# Antibody Fv substitutions against a DUF982 domain-containing protein

The target is a DUF982 domain-containing protein from the Brucella/Ochrobactrum group.

Target sequence: MPFFNEASRIYIPAEVDFLRSCFTNAAVLLEESDHNYSGSELASCILMLYEHGLRERSRLTELAARLAHQRYTIRHDLRAMQTNSDIPEGTNNPVVG

Starting Fv, numbered sequentially along each chain: VH: EVQLQQSGAELVKAGASVKLSCPASGLTSTANISHWVKQRPEQGLEWIGRISALFGSPKFDPKFQGKATITADTSSNTAYLQLSSLTSEDTAVYYCARRTGKDEFYWGQGTTLTVSS VL: DIQMTQSSSSFSVSLGDRVTITCKATEDIDGELAWYQQKPGSAPRLLISGADDLETGVPSRFSGSGSGKDYTLSITSLQTEDVATYYCQQYLRSRLTFGGGTKLEIK

Folding the sequences together gives this model.
Amino acid sequence: MPFFNEASRIYIPAEVDFLRSCFTNAAVLLEESDHNYSGSELASCILMLYEHGLRERSRLTELAARLAHQRYTIRHDLRAMQTNSDIPEGTNNPVVG
Amino acid sequence: EVQLQQSGAELVKAGASVKLSCPASGLTSTANISHWVKQRPEQGLEWIGRISALFGSPKFDPKFQGKATITADTSSNTAYLQLSSLTSEDTAVYYCARRTGKDEFYWGQGTTLTVSS
Amino acid sequence: DIQMTQSSSSFSVSLGDRVTITCKATEDIDGELAWYQQKPGSAPRLLISGADDLETGVPSRFSGSGSGKDYTLSITSLQTEDVATYYCQQYLRSRLTFGGGTKLEIK
């Protein structure tokens, strides 16, 4: 799991294995249910939950999967809203910053 | 320990519907996937479909589209298989299975359904 | 969808034999393969996951191997309790698919 390689500098091997196990199980839940997610967001959700004290594997996995999918959906809904905003027809307003 | 105790044998008339249940014990979260599998007498295993306890989102083998409905009740940790418009071809043992991790599967004991004319 | 084929539907075997059962997938399944044993009147029993990981309580005479599309289950020194039907099953995709089964029969 490339997402937890830096965790070995902070956590002992057993903790890194636990985090990777949660990631793998959450990914299975998301993929088997056809729920989109970002791997980096899932890893971030797992680390955040772990740092807030969650240590029970199935509970951490469940919450991480739910949060990762929710963040993915919100990000993609915001993109869809931005592409659907009213822009006057026939104009290109390139802003050079 | 995870245990799947499927509902008891059913004898049902052709044309009717039936709802089979698969309650699980030993599961403390919705981090699992419920699968249903059919096996006719002296035949192999056929995947019917699955549902995520966490997300819902049932999916079916095309052969069972319109025949099967799969639901889950997270509060009771129970998955259900409903079969409609029963025929003799539906006479089979129906197994539920729970995927609780990448390589972790638990199976129920099976429910025998007999469809009579 | 990924289809699983077991080329032999049955084998005639003798006690003590080495038996090899094959399973072929229509696509690379990256070792996401399970082997099940089923005896009449019983639910399938998981023997091997991940193509080669023996489940707890399964006798060491069972082993699995393979990669890509081609997988095998081997039984060394066949015992009477090993007479059963064996199924492979892929779990790479959300739709689980099974091989047609290979039944072992005593000569």
């Amino acid at each position: 799991m490339p997402f937890f390689n830096e965790a070995s500098r902070i956590y002992i091997p057993a903790e890194v294995d636990f985090l990777r196990s949660c990631f793998t199980n959450a990914a299975v839940l998301l993929e088997e249910s056809d729920h989109n997610y970002s791997g980096s967001e899932l890893a971030s959700c797992i680390l955040m939950l772990y740092e807030h004290g969650l240590r029970e594997r199935s509970r951490l996995t469940e919450l991480a999967a739910r949060l990762a999918h929710q963040r993915y959906t919100i990000r993609h809904d915001l993109r869809a809203m931005q592409t659907n905003s009213d822009i006057p027809e026939g104009t290109n307003n390139p802003v050079v910053g | 320990e995870v245990q799947l105790q499927q509902s008891g044998a059913e004898l049902v008339k052709a044309g009717a519907s039936v709802k089979l249940s698969c309650p699980a014990s030993g599961l403390t979260s919705t981090a699992n996937i419920s699968h249903w599998v059919k096996q006719r007498p002296e035949q192999g295993l056929e995947w019917i479909g699955r549902i995520s306890a966490l997300f819902g989102s049932p999916k079916f083998d095309p052969k069972f589209q319109g025949k099967a409905t799969i639901t889950a009740d997270t509060s009771s940790n129970t998955a259900y298989l409903q079969l409609s418009s029963l025929t003799s071809e539906d006479t089979a043992v129906y197994y539920c299975a729970r995927r609780t991790g990448k390589d972790e599967f638990y199976w129920g004991q099976g429910t025998t359904l007999t469809v009579s004319s | 969808d990924i289809q699983m084929t077991q080329s032999s539907s049955s084998f005639s075997v003798s006690l003590g034999d080495r038996v090899t059962i094959t399973c072929k997938a229509t696509e690379d399944i990256d070792g996401e393969l399970a082997w099940y044993q089923q005896k009449p009147g019983s639910a399938p029993r998981l023997l091997i996951s991940g193509a080669d990981d023996l489940e707890t309580g399964v006798p060491s005479r069972f082993s699995g191997s393979g990669s890509g599309k081609d997988y095998t289950l081997s039984i060394t020194s066949l015992q009477t309790e090993d007479v059963a039907t064996y199924y492979c099953q892929q779990y790479l995709r959300s739709r689980l698919t099974f091989g047609g089964g290979t039944k072992l029969e005593i000569k």

All structures and binding effects described here are computed, not measured.

## VH S29Y, L54F, F55I and G101L

Benchmarked against the starting Fv, this design ranks far lower for predicted binding. In the parent, VH S29 rests on target S58, VH L54 lies against target E62, and VH G101 grazes target N25. VH F55 reaches across target L30, S33, H35, A65, R66 and H69. The variant has no reliable pose. Losing the aromatic ring or enlarging the other side chains could be responsible, and the parent is retained.

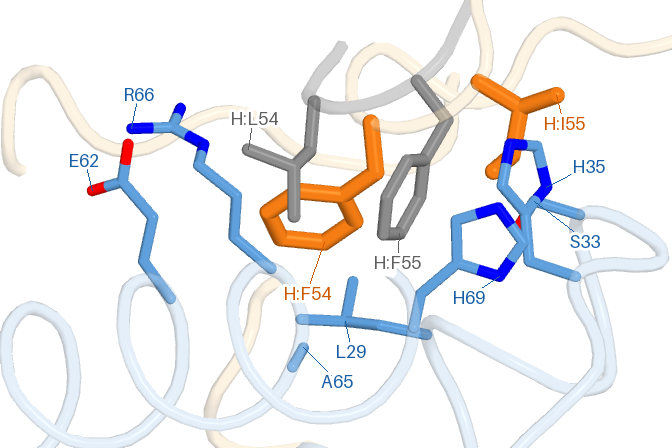
VH F55I and L54F overlaid on the parent's pose near target L29, S33, H35, E62, A65 and R66, with old side chains gray, new ones orange and target residues blue. The close-ups each come from a single predicted structure, whose polar contacts are dashed; the discussion ignores those that don't recur across predictions.

## VH R50K and P58T

According to the structural model, this pair increases binding. VH K50 keeps the arginine's hydrogen bond to the backbone of target E32, but its salt bridge forms with target E32 instead of D34. VH position 58 has no persistent contact either way, and VL S94 stops packing against target E32. The shorter lysine may focus its charge better on that glutamate, although the substitutions are not separated. Both are carried forward.

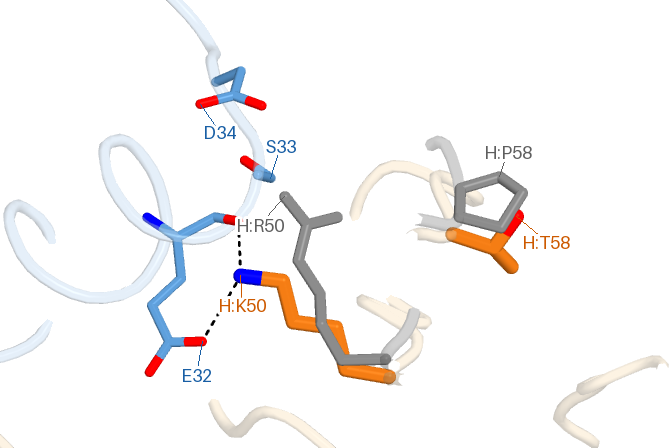
VH R50K and P58T with target E32, S33 and D34.

## VH N32D and D103N

The design is predicted to perform better against the target than its parent. VH residue 32 only brushes target L29 before and after, and VH residue 103 makes no lasting contact. Elsewhere, VH L54 gains packing on target L29, while VH T30 loses its hydrogen bond to target E62. These contacts do not clearly explain the gain. This design becomes the parent.

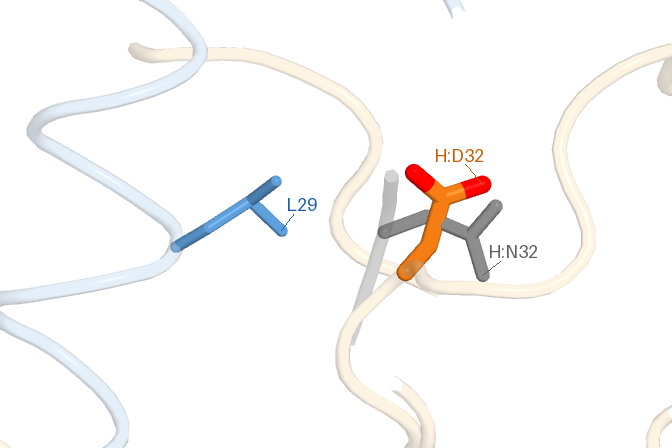
VH N32D beside target L29.

## VH A31D

VH A31D likely gives a poorer binder than the parent, as modelled. The alanine packs against target E62, and the aspartate keeps that contact while bringing two negative charges together. VH S29 also loses a hydrogen bond to target E62. Repulsion plausibly outweighs a new hydrogen bond from VH H35 to target E32, and alanine is kept.

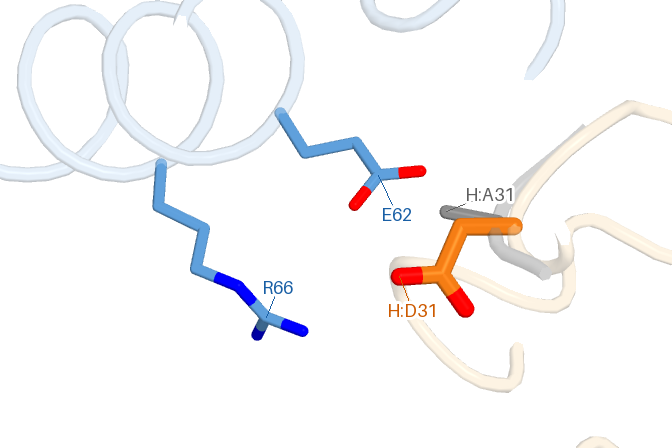
VH A31D with target E62 and R66.

## VH S29L

Compared with the parent, the VH S29L variant is expected to bind tighter. The serine's hydrogen bond to target E62 disappears, and the leucine makes no stable contact. However, VH T30 regains its hydrogen bond to target E62, VH A31 packs on target S58, and VH H35 hydrogen-bonds to target E32. Some packing by VH L54 and R99 is lost. The benefit appears indirect, perhaps through a resettling of CDR-H1, and the leucine is adopted.

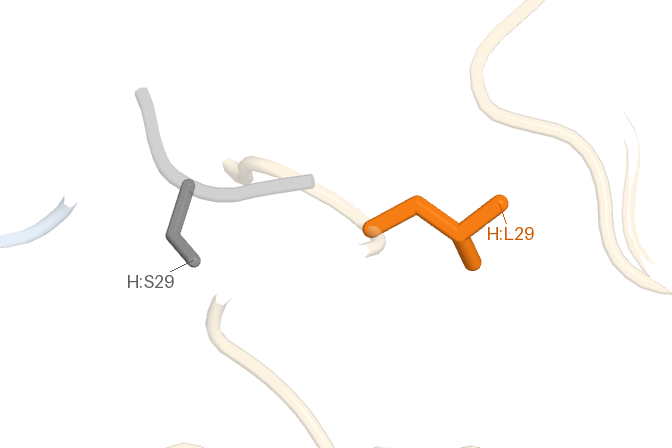
VH S29L, with the previous binder overlaid on the new pose and no target residue near enough to draw.

## VL R93N

This design ranks about equally with the parent for predicted binding. Neither side chain at this CDR-L3 position engages the target consistently. VH A31 gains a backbone hydrogen bond to target E62 without evident benefit, and the parent stands.

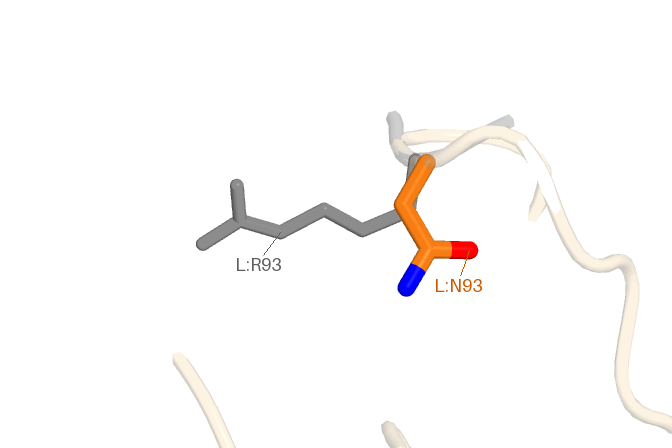
VL R93N, with no target residue within drawing range.

## VL L92Y

In the model, VL L92Y leaves binding essentially unaffected. Like the leucine, the tyrosine finds no lasting partner on the target, which may explain why the larger ring matters little. VH L54 picks up packing on target R66, but the substitution is not adopted.

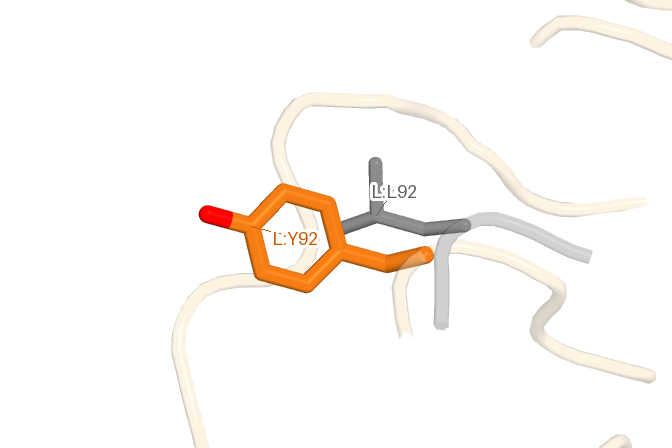
VL L92Y, with no target residue close enough to show.

## VH T28Y and G101L

Against the target, this variant is predicted to perform far worse than the parent. VH T28 lightly touches target S58 and E62, and VH G101 skims target N25 and V28. With both enlarged, no dependable pose emerges. VH G101L also featured in the first design, suggesting that CDR-H3 needs glycine's small size or flexibility here, although it is never tested alone. Both substitutions are dropped.

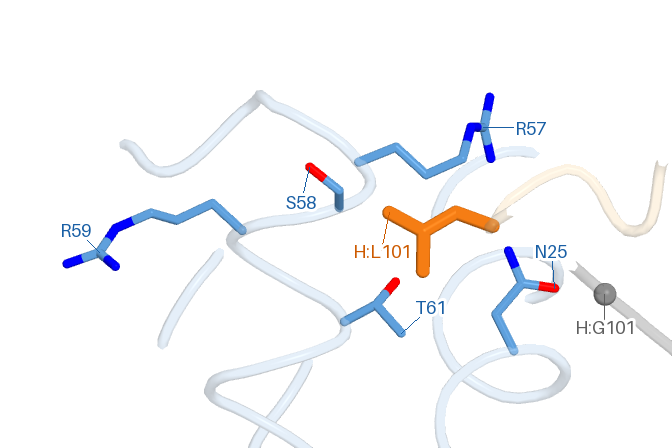
VH G101L overlaid on the parent's pose, with target N25, R57, S58, R59 and T61.

## VH I33L, F55W, S57I and K102Y

Together, these substitutions likely make a poorer binder in the model. VH L33 adds target V28 to the isoleucine's contacts with target L29 and E32. VH W55 gains target L29 and S33 but loses R66, while VH I57 remains as marginal as the serine. VH Y102 keeps target T24, adds V28 and hydrogen-bonds to E31. The broader contact does not explain the decline, and no single substitution can be blamed. The parent is kept.

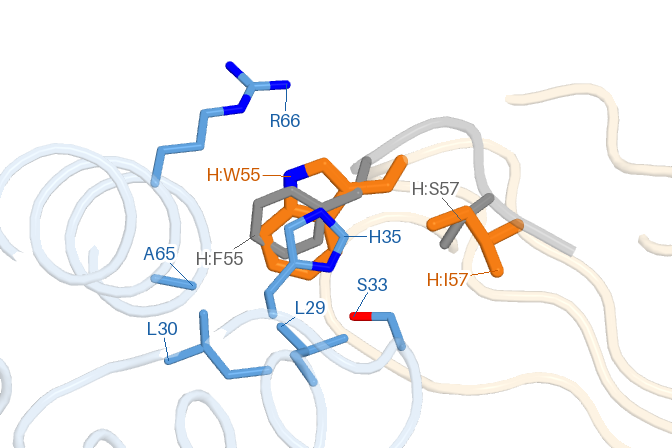
VH F55W and S57I with target L29, L30, S33, H35, A65 and R66.

## VH I33R

Set against the parent, VH I33R is predicted to bind much more weakly. The isoleucine packs against target L29 and E32, whereas the arginine variant cannot be placed with confidence. Although acidic residues are nearby, this site probably suits a compact nonpolar side chain better than a long, charged one. Isoleucine stays.

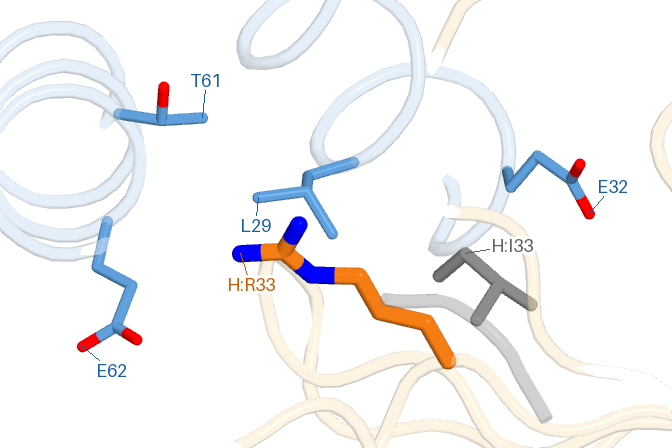
VH I33R overlaid on the parent's pose, with target L29, E32, T61 and E62.

## VL S94D

For predicted binding, this design ranks level with the parent. The serine makes only glancing contact with target E32, and the aspartate sits near the like charge of target D34. The absence of a clear penalty suggests a peripheral position where water can screen repulsion. The parent is unchanged.

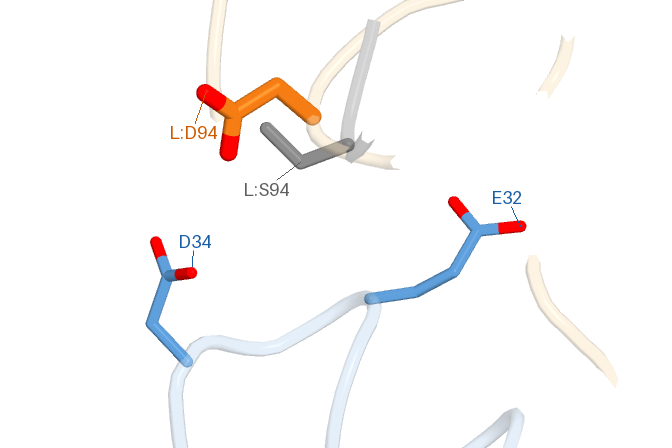
VL S94D with target E32 and D34.

## VH K102L and VL L92Y

The structural model shows little effect of this pair on binding. VH L102 packs on target T24 as the lysine does, and VL residue 92 remains without a regular contact. The lysine's hydrocarbon stem therefore seems to supply this packing, with its charge dispensable. Neither substitution is taken forward.

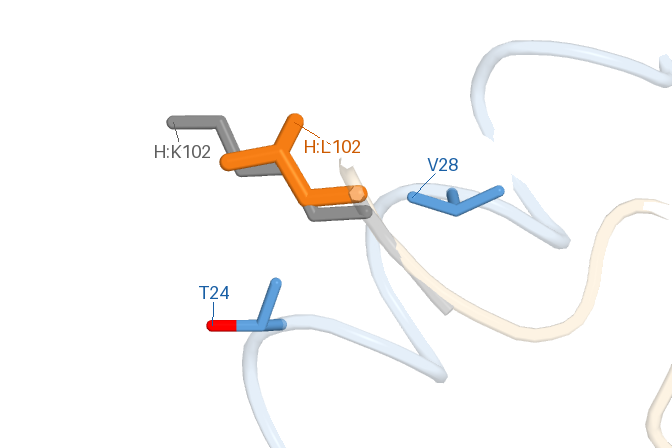
VH K102L with target T24 and V28.

## VH D32G, I33H, R99F and K102I

This design's predicted performance falls far below the parent's. In the parent, VH D32 grazes target L29, VH I33 packs on target L29 and E32, and VH K102 lies on target T24. VH R99 packs on target V28 and forms a salt bridge with target E32. The variant yields no trustworthy pose. Removing that charge pair and making VH position 33 polar are plausible but unseparated causes. The parent is retained.

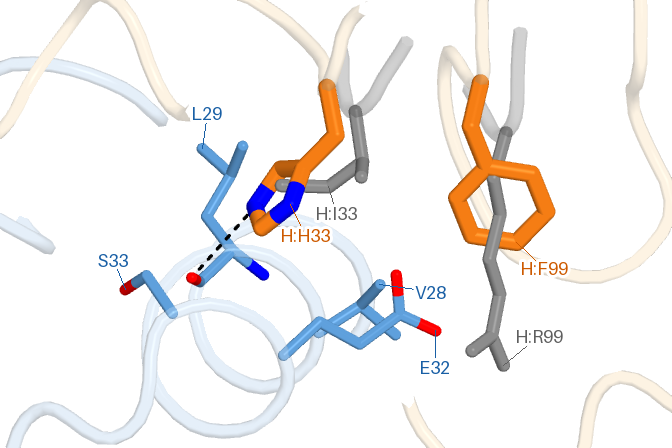
VH I33H and R99F with target V28, L29, E32 and S33.

## VH S52V with VL D52S, L92Y and R93N

This combination is likely a better binder than the parent, by prediction. VH S52 scarcely reaches target S33, whereas the valine packs against target E32 and S33. None of the VL positions has a sustained contact before or after. VH L54 gains target R66 as VH F55 loses it, and VH S57 packs on target S33. VH I33 loses target L29, and VH H35 loses its hydrogen bond to target E32.

Because VL L92Y and R93N are each neutral alone, space filling by the valine is the likeliest explanation, though it is not isolated. All four substitutions are carried forward.

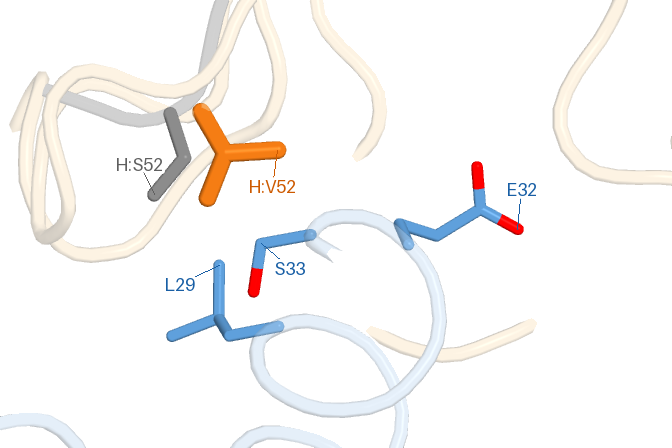
VH S52V with target L29, E32 and S33.

## VH F55Q and S57D

Relative to the parent, this variant is expected to bind far more weakly. VH F55 covers target L30, S33, H35 and A65, and VH S57 rests on target S33. No credible pose is found for the variant. Glutamine probably cannot replace the ring's nonpolar surface, and aspartate adds negative charge near an acidic stretch of the target. Either could contribute, and both are discarded.

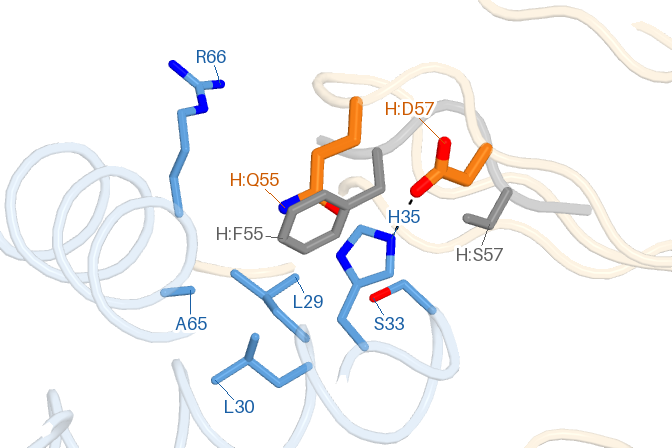
VH F55Q and S57D with target L29, L30, S33, H35, A65 and R66.

## Final design and target preferences

The best design carries VH S29L, N32D, R50K, S52V, P58T and D103N, with VL D52S, L92Y and R93N. It ranks far above the starting Fv for predicted binding and has a confidently modelled interface.

Final Fv: VH: EVQLQQSGAELVKAGASVKLSCPASGLTLTADISHWVKQRPEQGLEWIGKIVALFGSTKFDPKFQGKATITADTSSNTAYLQLSSLTSEDTAVYYCARRTGKNEFYWGQGTTLTVSS VL: DIQMTQSSSSFSVSLGDRVTITCKATEDIDGELAWYQQKPGSAPRLLISGASDLETGVPSRFSGSGSGKDYTLSITSLQTEDVATYYCQQYYNSRLTFGGGTKLEIK

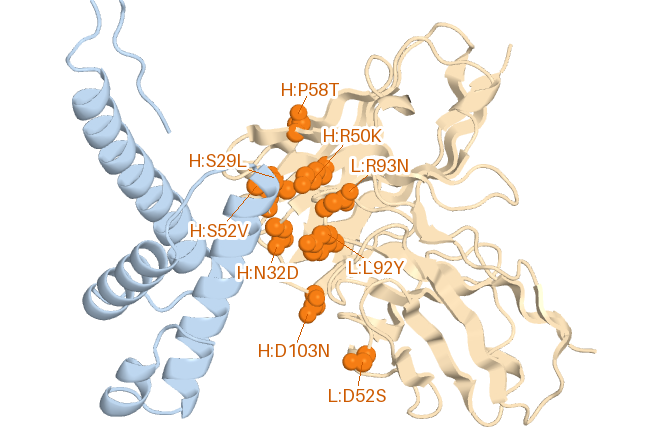
The final complex, with the target pale blue, the binder pale orange and side chains differing from the start as orange spheres.

The predictions favor an interface carried by VH and centered on target E32. Positive side chains at VH K50 and R99 pair with this glutamate, while compact nonpolar ones at VH I33 and V52 pack against it. VH F55 covers the patch formed by target L30, S33, H35 and A65, and every design replacing it fares worse, though always alongside other substitutions.

Target E62 is served by uncharged residues, with a hydrogen bond from VH T30 and packing from VH L54, which also contacts target R66. Small side chains at VH T28 and A31 meet target S58. At VH position 102, either lysine or leucine can pack on target T24.

The predictions disfavor aspartate at VH position 31 and arginine at VH position 33. Less certainly, they argue against bulk at VH G101, loss of the VH R99 charge and polar replacement of VH F55. The CDR-L3 positions tested are tolerant, and additional contacts alone do not ensure better predicted binding.